# Substitutions in a minibinder against a Litoribacter DUF1569 protein

The target is a DUF1569 domain-containing protein from Litoribacter: MDKQLFQKLKLLQADQKPSFGIMTPQHMVEHLILTLKLSQGKIQVPTIKPTPEALAIKHNIIVEKENIPRGIQAPGTNGTLLPLRYNSLEEAKAELLKAWQQFELYYFQHTDATNVHPFFGELNYSEWKSFHSKHFQHHFSQFDIDFKH

The starting minibinder has 92 residues: MDRAAIARFFARRFIERIEAFREELESEDFSDEEMREEGEALEYFQEALGDLRDFAANSDDDEVKRLIREASEAVEEAYQAFQRKLEEFRRR

The two are predicted to dock like this:
Amino acid sequence: MDKQLFQKLKLLQADQKPSFGIMTPQHMVEHLILTLKLSQGKIQVPTIKPTPEALAIKHNIIVEKENIPRGIQAPGTNGTLLPLRYNSLEEAKAELLKAWQQFELYYFQHTDATNVHPFFGELNYSEWKSFHSKHFQHHFSQFDIDFKH
Amino acid sequence: MDRAAIARFFARRFIERIEAFREELESEDFSDEEMREEGEALEYFQEALGDLRDFAANSDDDEVKRLIREASEAVEEAYQAFQRKLEEFRRR
């Protein structure tokens, strides 16, 4: 993951336009940073007791290699984006690489931890890693960058 | 389970969580650090709504469309609740 992430980030250019969606390259990178923070429990969302159906659905989505379909606009913002958190794309890239390392370190230190995703529910390390791989693949594809796994 | 059924399920779970979040915002007092953490949690919900829309994209299912609109409205309501709480906090 680290090697691929580093190499693929080099392909992003600040003025590059997405093939779908509304994110700039920096908005996309910052979105991935937030999701990595969520996976480490730095921000907590309410826990809802899972049902057997919820656990089965989570397994099918996280384990299977289905792609996230292309979206048209972010709902709730009426097609607007959250304010940028970093001063440049290059700064955001450095922060994403750091956030990935912190994600790996967190689960190395807290092997059995889980953290809550707003619609998938509780995910362990293996499930979060699979989710991040698919999530990165989806968002990098907005800029015609193939992110494998 | 088909893709529309999965999208309906995830949208309902998302709505339940954002509504629980809004209720916590309205009913609790927060320290400085907790207010910052709540702001970041709201940002995660806003970003996750985008991912939920991507997952549900191109669905012809009317219930999926309705639930996505409901999810969007619930996030907006949580945003407004956070802004009100932040104003109260700043006046203290």
């Amino acid at each position: 993951m680290d090697k691929q992430l580093f190499q693929k980030l080099k392909l992003l250019q600040a003025d590059q336009k997405p093939s779908f969606g509304i994110m700039t390259p920096q908005h996309m990178v910052e979105h991935l940073i937030l999701t990595l923070k969520l996976s480490q429990g730095k921000i907590q969302v309410p826990t809802i007791k899972p049902t057997p159906e919820a656990l089965a659905i989570k397994h099918n989505i996280i384990v299977e290699k289905e792609n996230i379909p292309r979206g048209i606009q972010a709902p709730g913002t009426n097609g607007t984006l959250l304010p940028l958190r970093y001063n440049s794309l290059e700064e955001a890239k450095a922060e994403l690489l750091k956030a990935w390392q912190q994600f790996e370190l967190y689960y190395f230190q807290h092997t059995d931890a889980t953290n809550v995703h707003p619609f998938f529910g509780e995910l362990n390390y293996s499930e979060w890693k699979s989710f991040h791989s698919k999530h990165f693949q989806h968002h990098f594809s907005q800029f015609d960058i193939d992110f494998k796994h | 389970m088909d893709r529309a059924a999965i999208a309906r399920f995830f949208a309902r779970r998302f709505i339940e969580r954002i509504e629980a979040f809004r209720e916590e915002l309205e009913s609790e007092d927060f320290s400085d650090e907790e207010m910052r953490e709540e702001g970041e949690a709201l940002e995660y919900f806003q970003e996750a709504l985008g991912d939920l829309r991507d997952f549900a994209a191109n669905s012809d299912d009317d219930e999926v469309k309705r639930l996505i609109r409901e999810a969007s409205e619930a996030v907006e309501e949580a945003y407004q609740a956070f802004q009100r709480k932040l104003e109260e906090f700043r006046r203290r």

The target site combines nonpolar patches (Leu34 to Ile48, Ile57 and Ile61, Pro118 to Phe120) with a histidine cluster (His31, His135, His138, His139). Binder helices 1 and 2 lie across it. All structures and effects on binding here are computed estimates, not measurements. Each mutant is made from, and compared with, the best design so far, called the template.

## 1. F9H and E16A

In helix 1, Phe9 rests against target Glu53, Ala54 and Ile57, while Glu16 grazes Ile48. Scoring this pair predicts better binding, and it becomes the template. His9 keeps Ala54 and Ile57, and Ala16 remains peripheral. The contacts do not explain the gain.

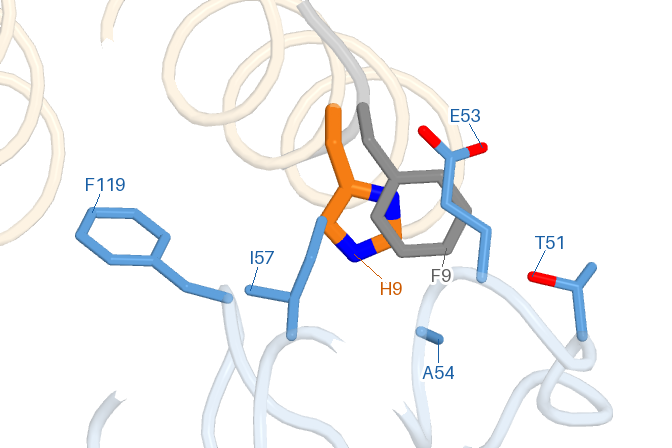
F9H near target Glu53, Ala54 and Ile57, with the old side chain gray, the new one orange and target residues blue. These views use one predicted model apiece and draw its polar contacts as dashes; some don't hold up in repeat predictions, and the text doesn't count them.

## 2. R17Y and N58I

Arg17 in helix 1 hydrogen-bonds to the target backbone at Pro46 and Pro118; loop residue Asn58 touches target Ile72. The predicted effect is strongly unfavorable. Tyr17 covers much the same surface without those bonds, and Ile58 meets target Pro69. Losing arginine's hydrogen-bond donors is a plausible cause.

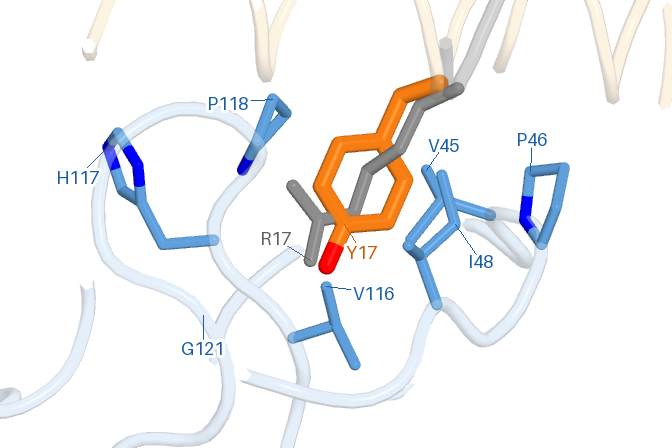
R17Y beside target Pro46, Ile48, Val116 and Pro118.

## 3. Q46H

Gln46 in helix 2 touches target Leu82. The binder bearing Q46H is predicted to outperform the template, and replaces it. His46 keeps Leu82, lies against target Thr80 and hydrogen-bonds to its backbone. The ring probably suits this loop by offering a flat face and a polar nitrogen together.

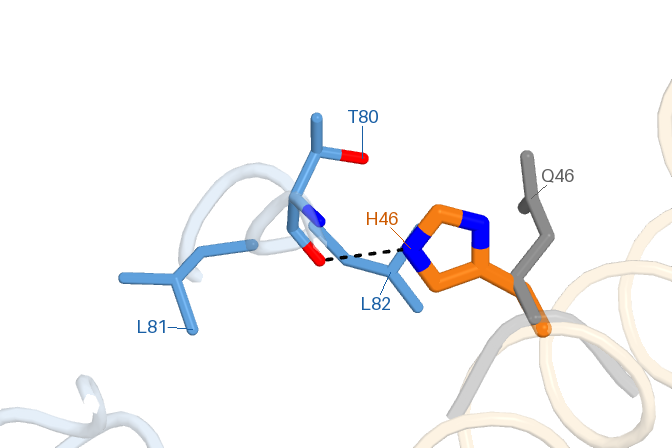
Q46H beside target Thr80, Leu81 and Leu82.

## 4. E47L

Glu47 in helix 2 hydrogen-bonds to target His31 and touches Leu34 and Leu82. Scored against the target, the mutant shows a predicted loss in affinity. Leu47 still touches His31 but cannot bond to it, and binder Asp54 loses its bond to target His138. The histidine cluster appears to need a polar partner here.

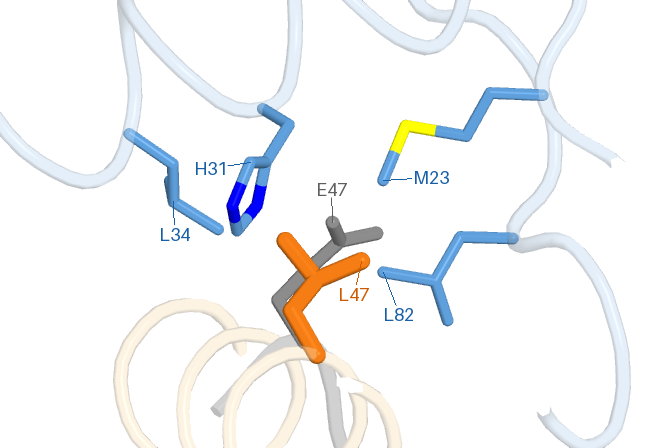
E47L among target His31, Leu34 and Leu82.

## 5. F45W and R53N

In helix 2, Phe45 covers target Val45 and Pro46, and Arg53 touches Asn78. Should both substitutions be made, recognition is expected to deteriorate. Trp45 trades Pro46 for Pro118, while Asn53 hydrogen-bonds to Asn78. The larger ring may fit poorly, though either change could be responsible.

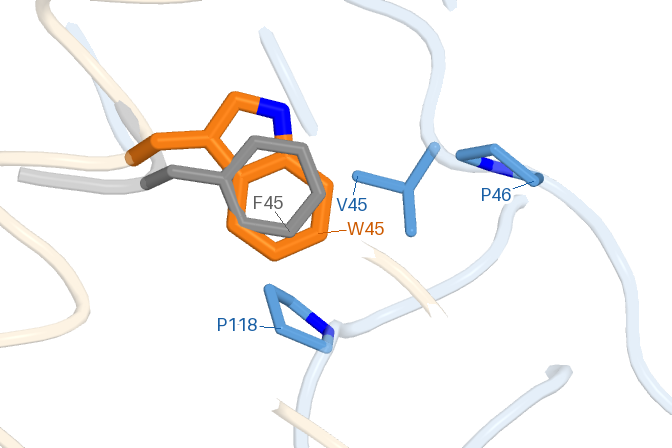
F45W beside target Val45, Pro46 and Pro118.

## 6. A41V and F55Y

Also in helix 2, Ala41 scarcely reaches target Ile43 and Gln44, and Phe55 rests on Pro69. Predicted affinity rises, making this the template. Val41 now sits against both target residues, Tyr55 keeps Pro69, and binder Tyr44 exchanges target Thr35 for Ile43 and Val45. Fuller nonpolar packing may explain the pair's gain.

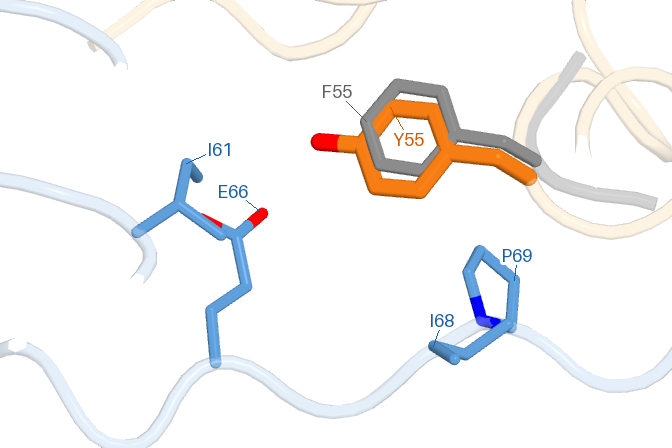
F55Y near target Ile61, Glu66, Ile68 and Pro69.

## 7. F10R and A48V

Phe10 in helix 1 nestles among target Ile57, Phe119 and Phe120; Ala48 in helix 2 brushes Pro118 and Phe119. Scoring predicts much poorer binding. The mutant cannot be placed reliably, so its contacts are unknown. A charge in this nonpolar patch is probably costly, and Val48 may add crowding.

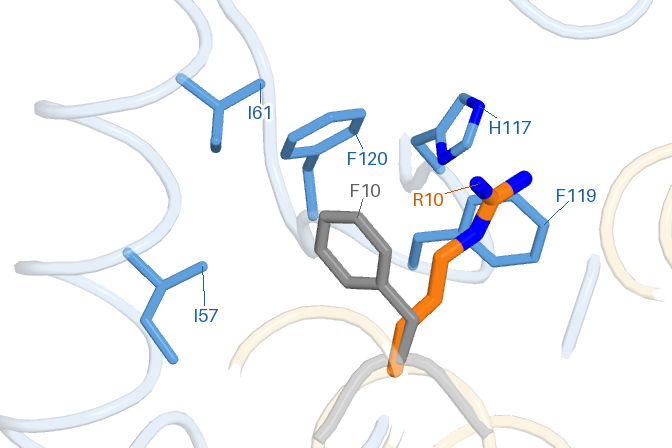
F10R laid onto the template's pose, near target Ile57, Phe119 and Phe120.

## 8. L52I and Y55W

Late in helix 2, Leu52 contacts target Phe119 and Tyr55 contacts Pro69. The computed effect on binding is highly unfavorable. Ile52 keeps Phe119 and Trp55 adds target Ile61 and Ile68, but binder Tyr44 loses Ile43 and Val45. Extra bulk or branching may disturb the helix's seating, so added local contact need not help.

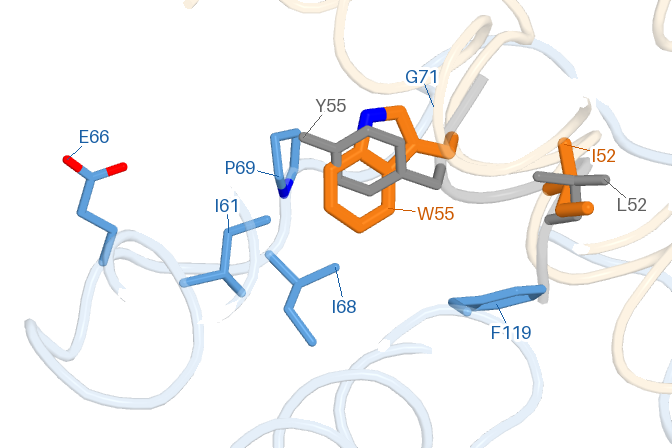
Y55W and L52I with target Ile61, Ile68, Pro69 and Phe119.

## 9. R13Q and E47L

Arg13 in helix 1 lies along target Ile48 and bonds to the Lys49 backbone; binder Glu47 bonds to His31. The binder bearing both is predicted to underperform the template. Both hydrogen bonds disappear, and Gln13 hardly reaches the target. Since E47L is unfavorable alone, it may account for this loss.

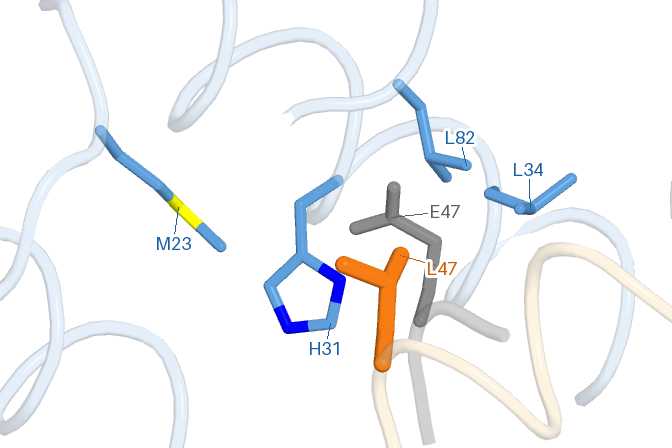
E47L with target Met23, His31, Leu34 and Leu82.

## 10. R17S and Y44L

Binder Arg17 covers target Ile48, Val116 and Pro118, while Tyr44 in helix 2 spans Leu34, Leu38, Ile43, Val45 and Pro118. Against the target, this mutant loses modelled affinity. The binder shifts, with Ser17 bonding to the target's Pro46 backbone and Leu44 reaching only Leu34, Thr35 and Leu38. These shorter side chains probably cover too little surface.

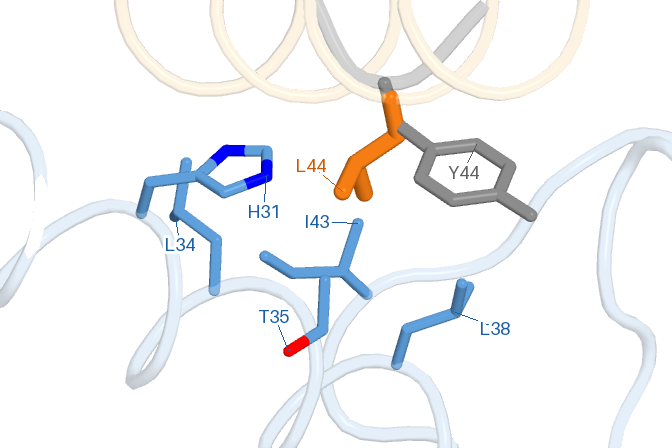
Y44L near target Leu34, Thr35 and Leu38, with the old binder laid onto the new pose.

## 11. Y44Q and D54E

In helix 2, Tyr44 fills the patch around target Leu38, and Asp54 hydrogen-bonds to His138. With both substitutions, recognition is expected to deteriorate sharply. The pose shifts: Gln44 bonds to target Thr35 and His117, while Glu54 leaves His138. The new bonds apparently cannot replace the lost aromatic packing and histidine contact.

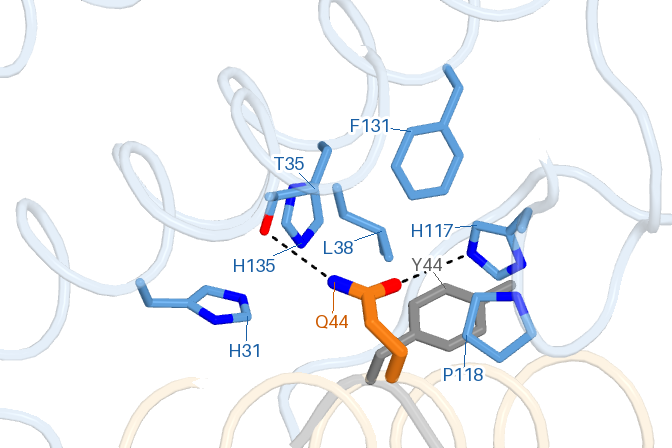
Y44Q near target Thr35, Leu38 and His117, with the old binder laid onto the new pose.

## 12. F10M and F45L

Binder Phe10 touches target Ile57, Phe119 and Phe120; binder Phe45 touches Val45 and Pro46. The prediction is an affinity gain, and this mutant becomes the template. Met10 keeps both phenylalanines and Leu45 keeps Val45, while binder His9, Phe14 and Glu24 gain target Glu53, Pro118 and Pro46, respectively. Slimmer nonpolar side chains may let helix 1 settle closer.

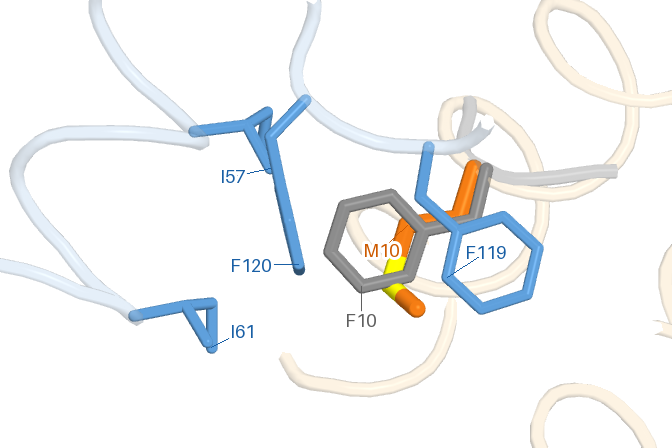
F10M among target Ile57, Ile61, Phe119 and Phe120.

## 13. M10N and E47D

Binder Met10 lies against target Phe119 and Phe120, and Glu47 bonds to target His31. Scoring suggests far poorer predicted binding. The binder adopts a different pose, with Asn10 at target Ile48 and Lys49 and Asp47 only skimming His31. Asparagine is probably too polar for the aromatic patch, and aspartate may be too short.

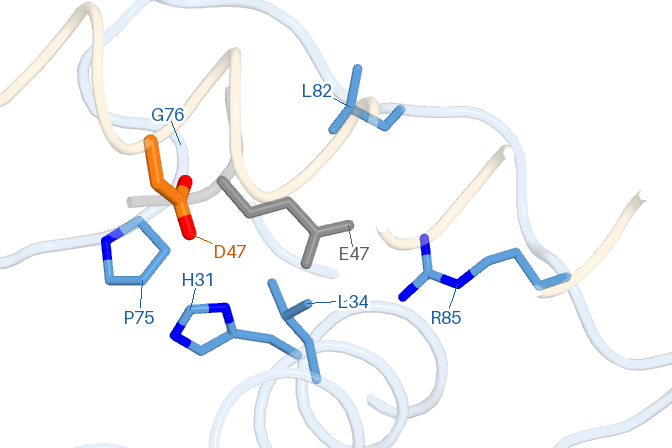
E47D near target His31, Leu34, Leu82 and Arg85.

## 14. M1F

Met1, at the binder's tip, touches target Ile57. The predicted effect is neutral, so the template stays. Phe1 adds target Ala56, but a presumably mobile terminus may gain little from extra contact.

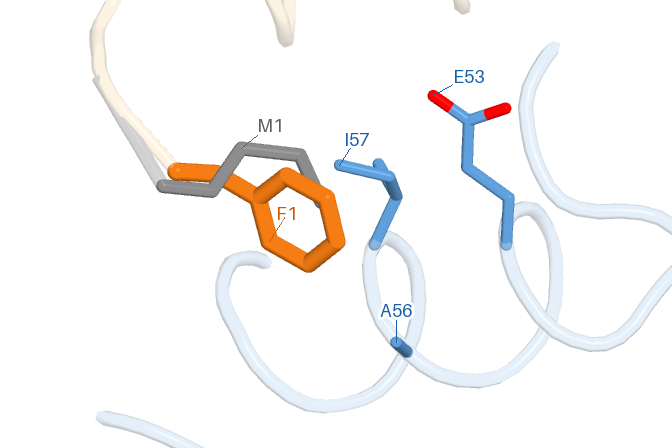
M1F beside target Glu53, Ala56 and Ile57.

## 15. R13Q and V41G

Binder Arg13 engages target Ile48 and Lys49, while Val41 covers target Ile43 through Val45. The binder bearing this pair is predicted to perform like the template, which is retained. Gln13 moves to target Phe119, Gly41 makes little contact, and binder Tyr44 gains a hydrogen bond to target Thr35. Gains and losses may cancel.

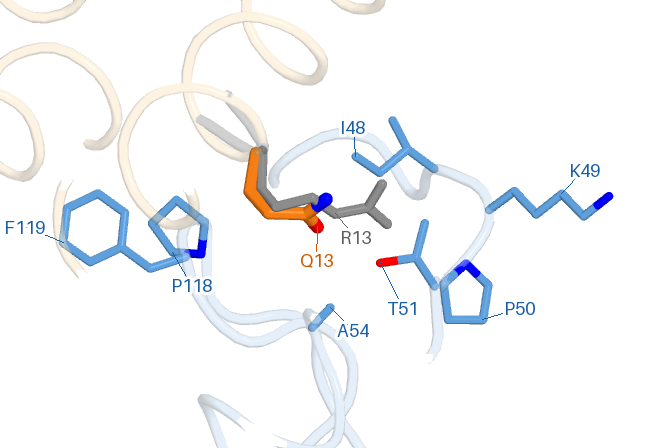
R13Q near target Ile48, Lys49 and Phe119.

## 16. F21H and E47L

Phe21 in helix 1 rests on target Pro46, and binder Glu47 bonds to His31. Scored against the target, the mutant shows a large predicted loss in affinity. His21 keeps Pro46, Leu47 loses the bond and target Leu82, and binder Val41, Tyr44 and Leu45 all leave target Val45. F21H may compound the cost of E47L, although the template has changed since E47L was tried alone.

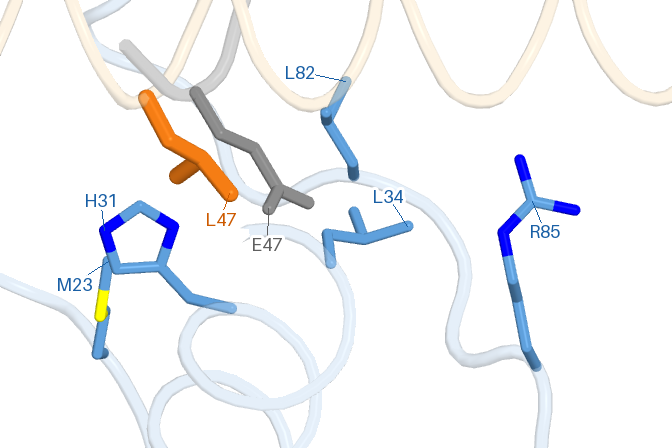
E47L with target His31, Leu34, Leu82 and Arg85.

## 17. F21H and Y44I

Binder Phe21 covers target Pro46, and Tyr44 spreads from target Leu34 across to Pro118. Should both be replaced, recognition is predicted to weaken. In a shifted pose, His21 nearly leaves Pro46, and Ile44 retains only target Leu38, Ile43 and Pro118. Reduced nonpolar coverage is the likely reason.

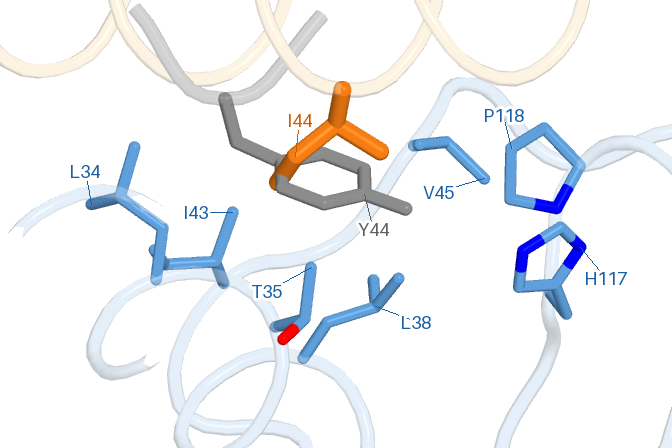
Y44I among target Leu34, Leu38, Ile43 and Pro118.

## What this target wants

The best design is mutant 12, which carries F9H, F10M, E16A, A41V, F45L, Q46H and F55Y. It has a confidently modelled interface and is predicted to bind far better than the start.

Its sequence is: MDRAAIARHMARRFIARIEAFREELESEDFSDEEMREEGEVLEYLHEALGDLRDYAANSDDDEVKRLIREASEAVEEAYQAFQRKLEEFRRR

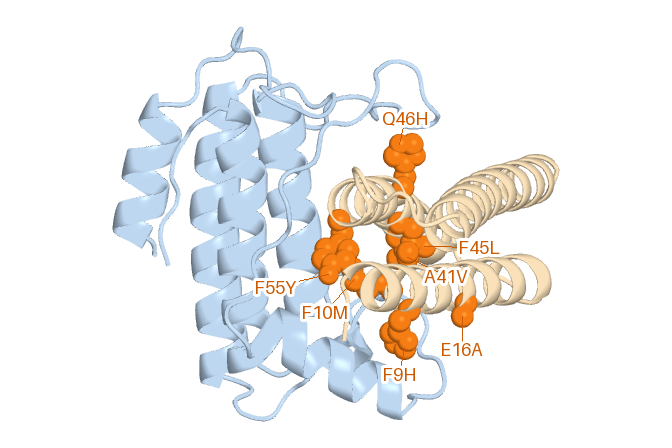
The final complex, with the target pale blue, the binder pale orange and side chains that differ from the start as orange spheres.

At the target's histidine cluster, the predictions favor binder carboxylates: Glu47 facing His31, Asp54 facing His138, and Asp51, never varied, bonding to His31, His135 and His139. Nearby, they favor binder His46 against target Thr80. Positions 46 and 47 have the clearest evidence, because single substitutions isolate them.

Evidence at the main nonpolar contacts comes from paired substitutions and is less certain. On the binder, the predictions favor broad aromatic coverage from Tyr44, Phe21 over target Pro46, and Arg17 for both packing and backbone bonds. They also favor moderate nonpolar side chains at position 10, facing target Phe119 and Phe120, and position 45, facing target Val45. Binder positions 1, 13 and 41 appear more tolerant.

The predictions argue against polar or charged residues at binder position 10, smaller ones at 44, tryptophan at 45 or 55, and removing or shortening the acidic side chain at 47.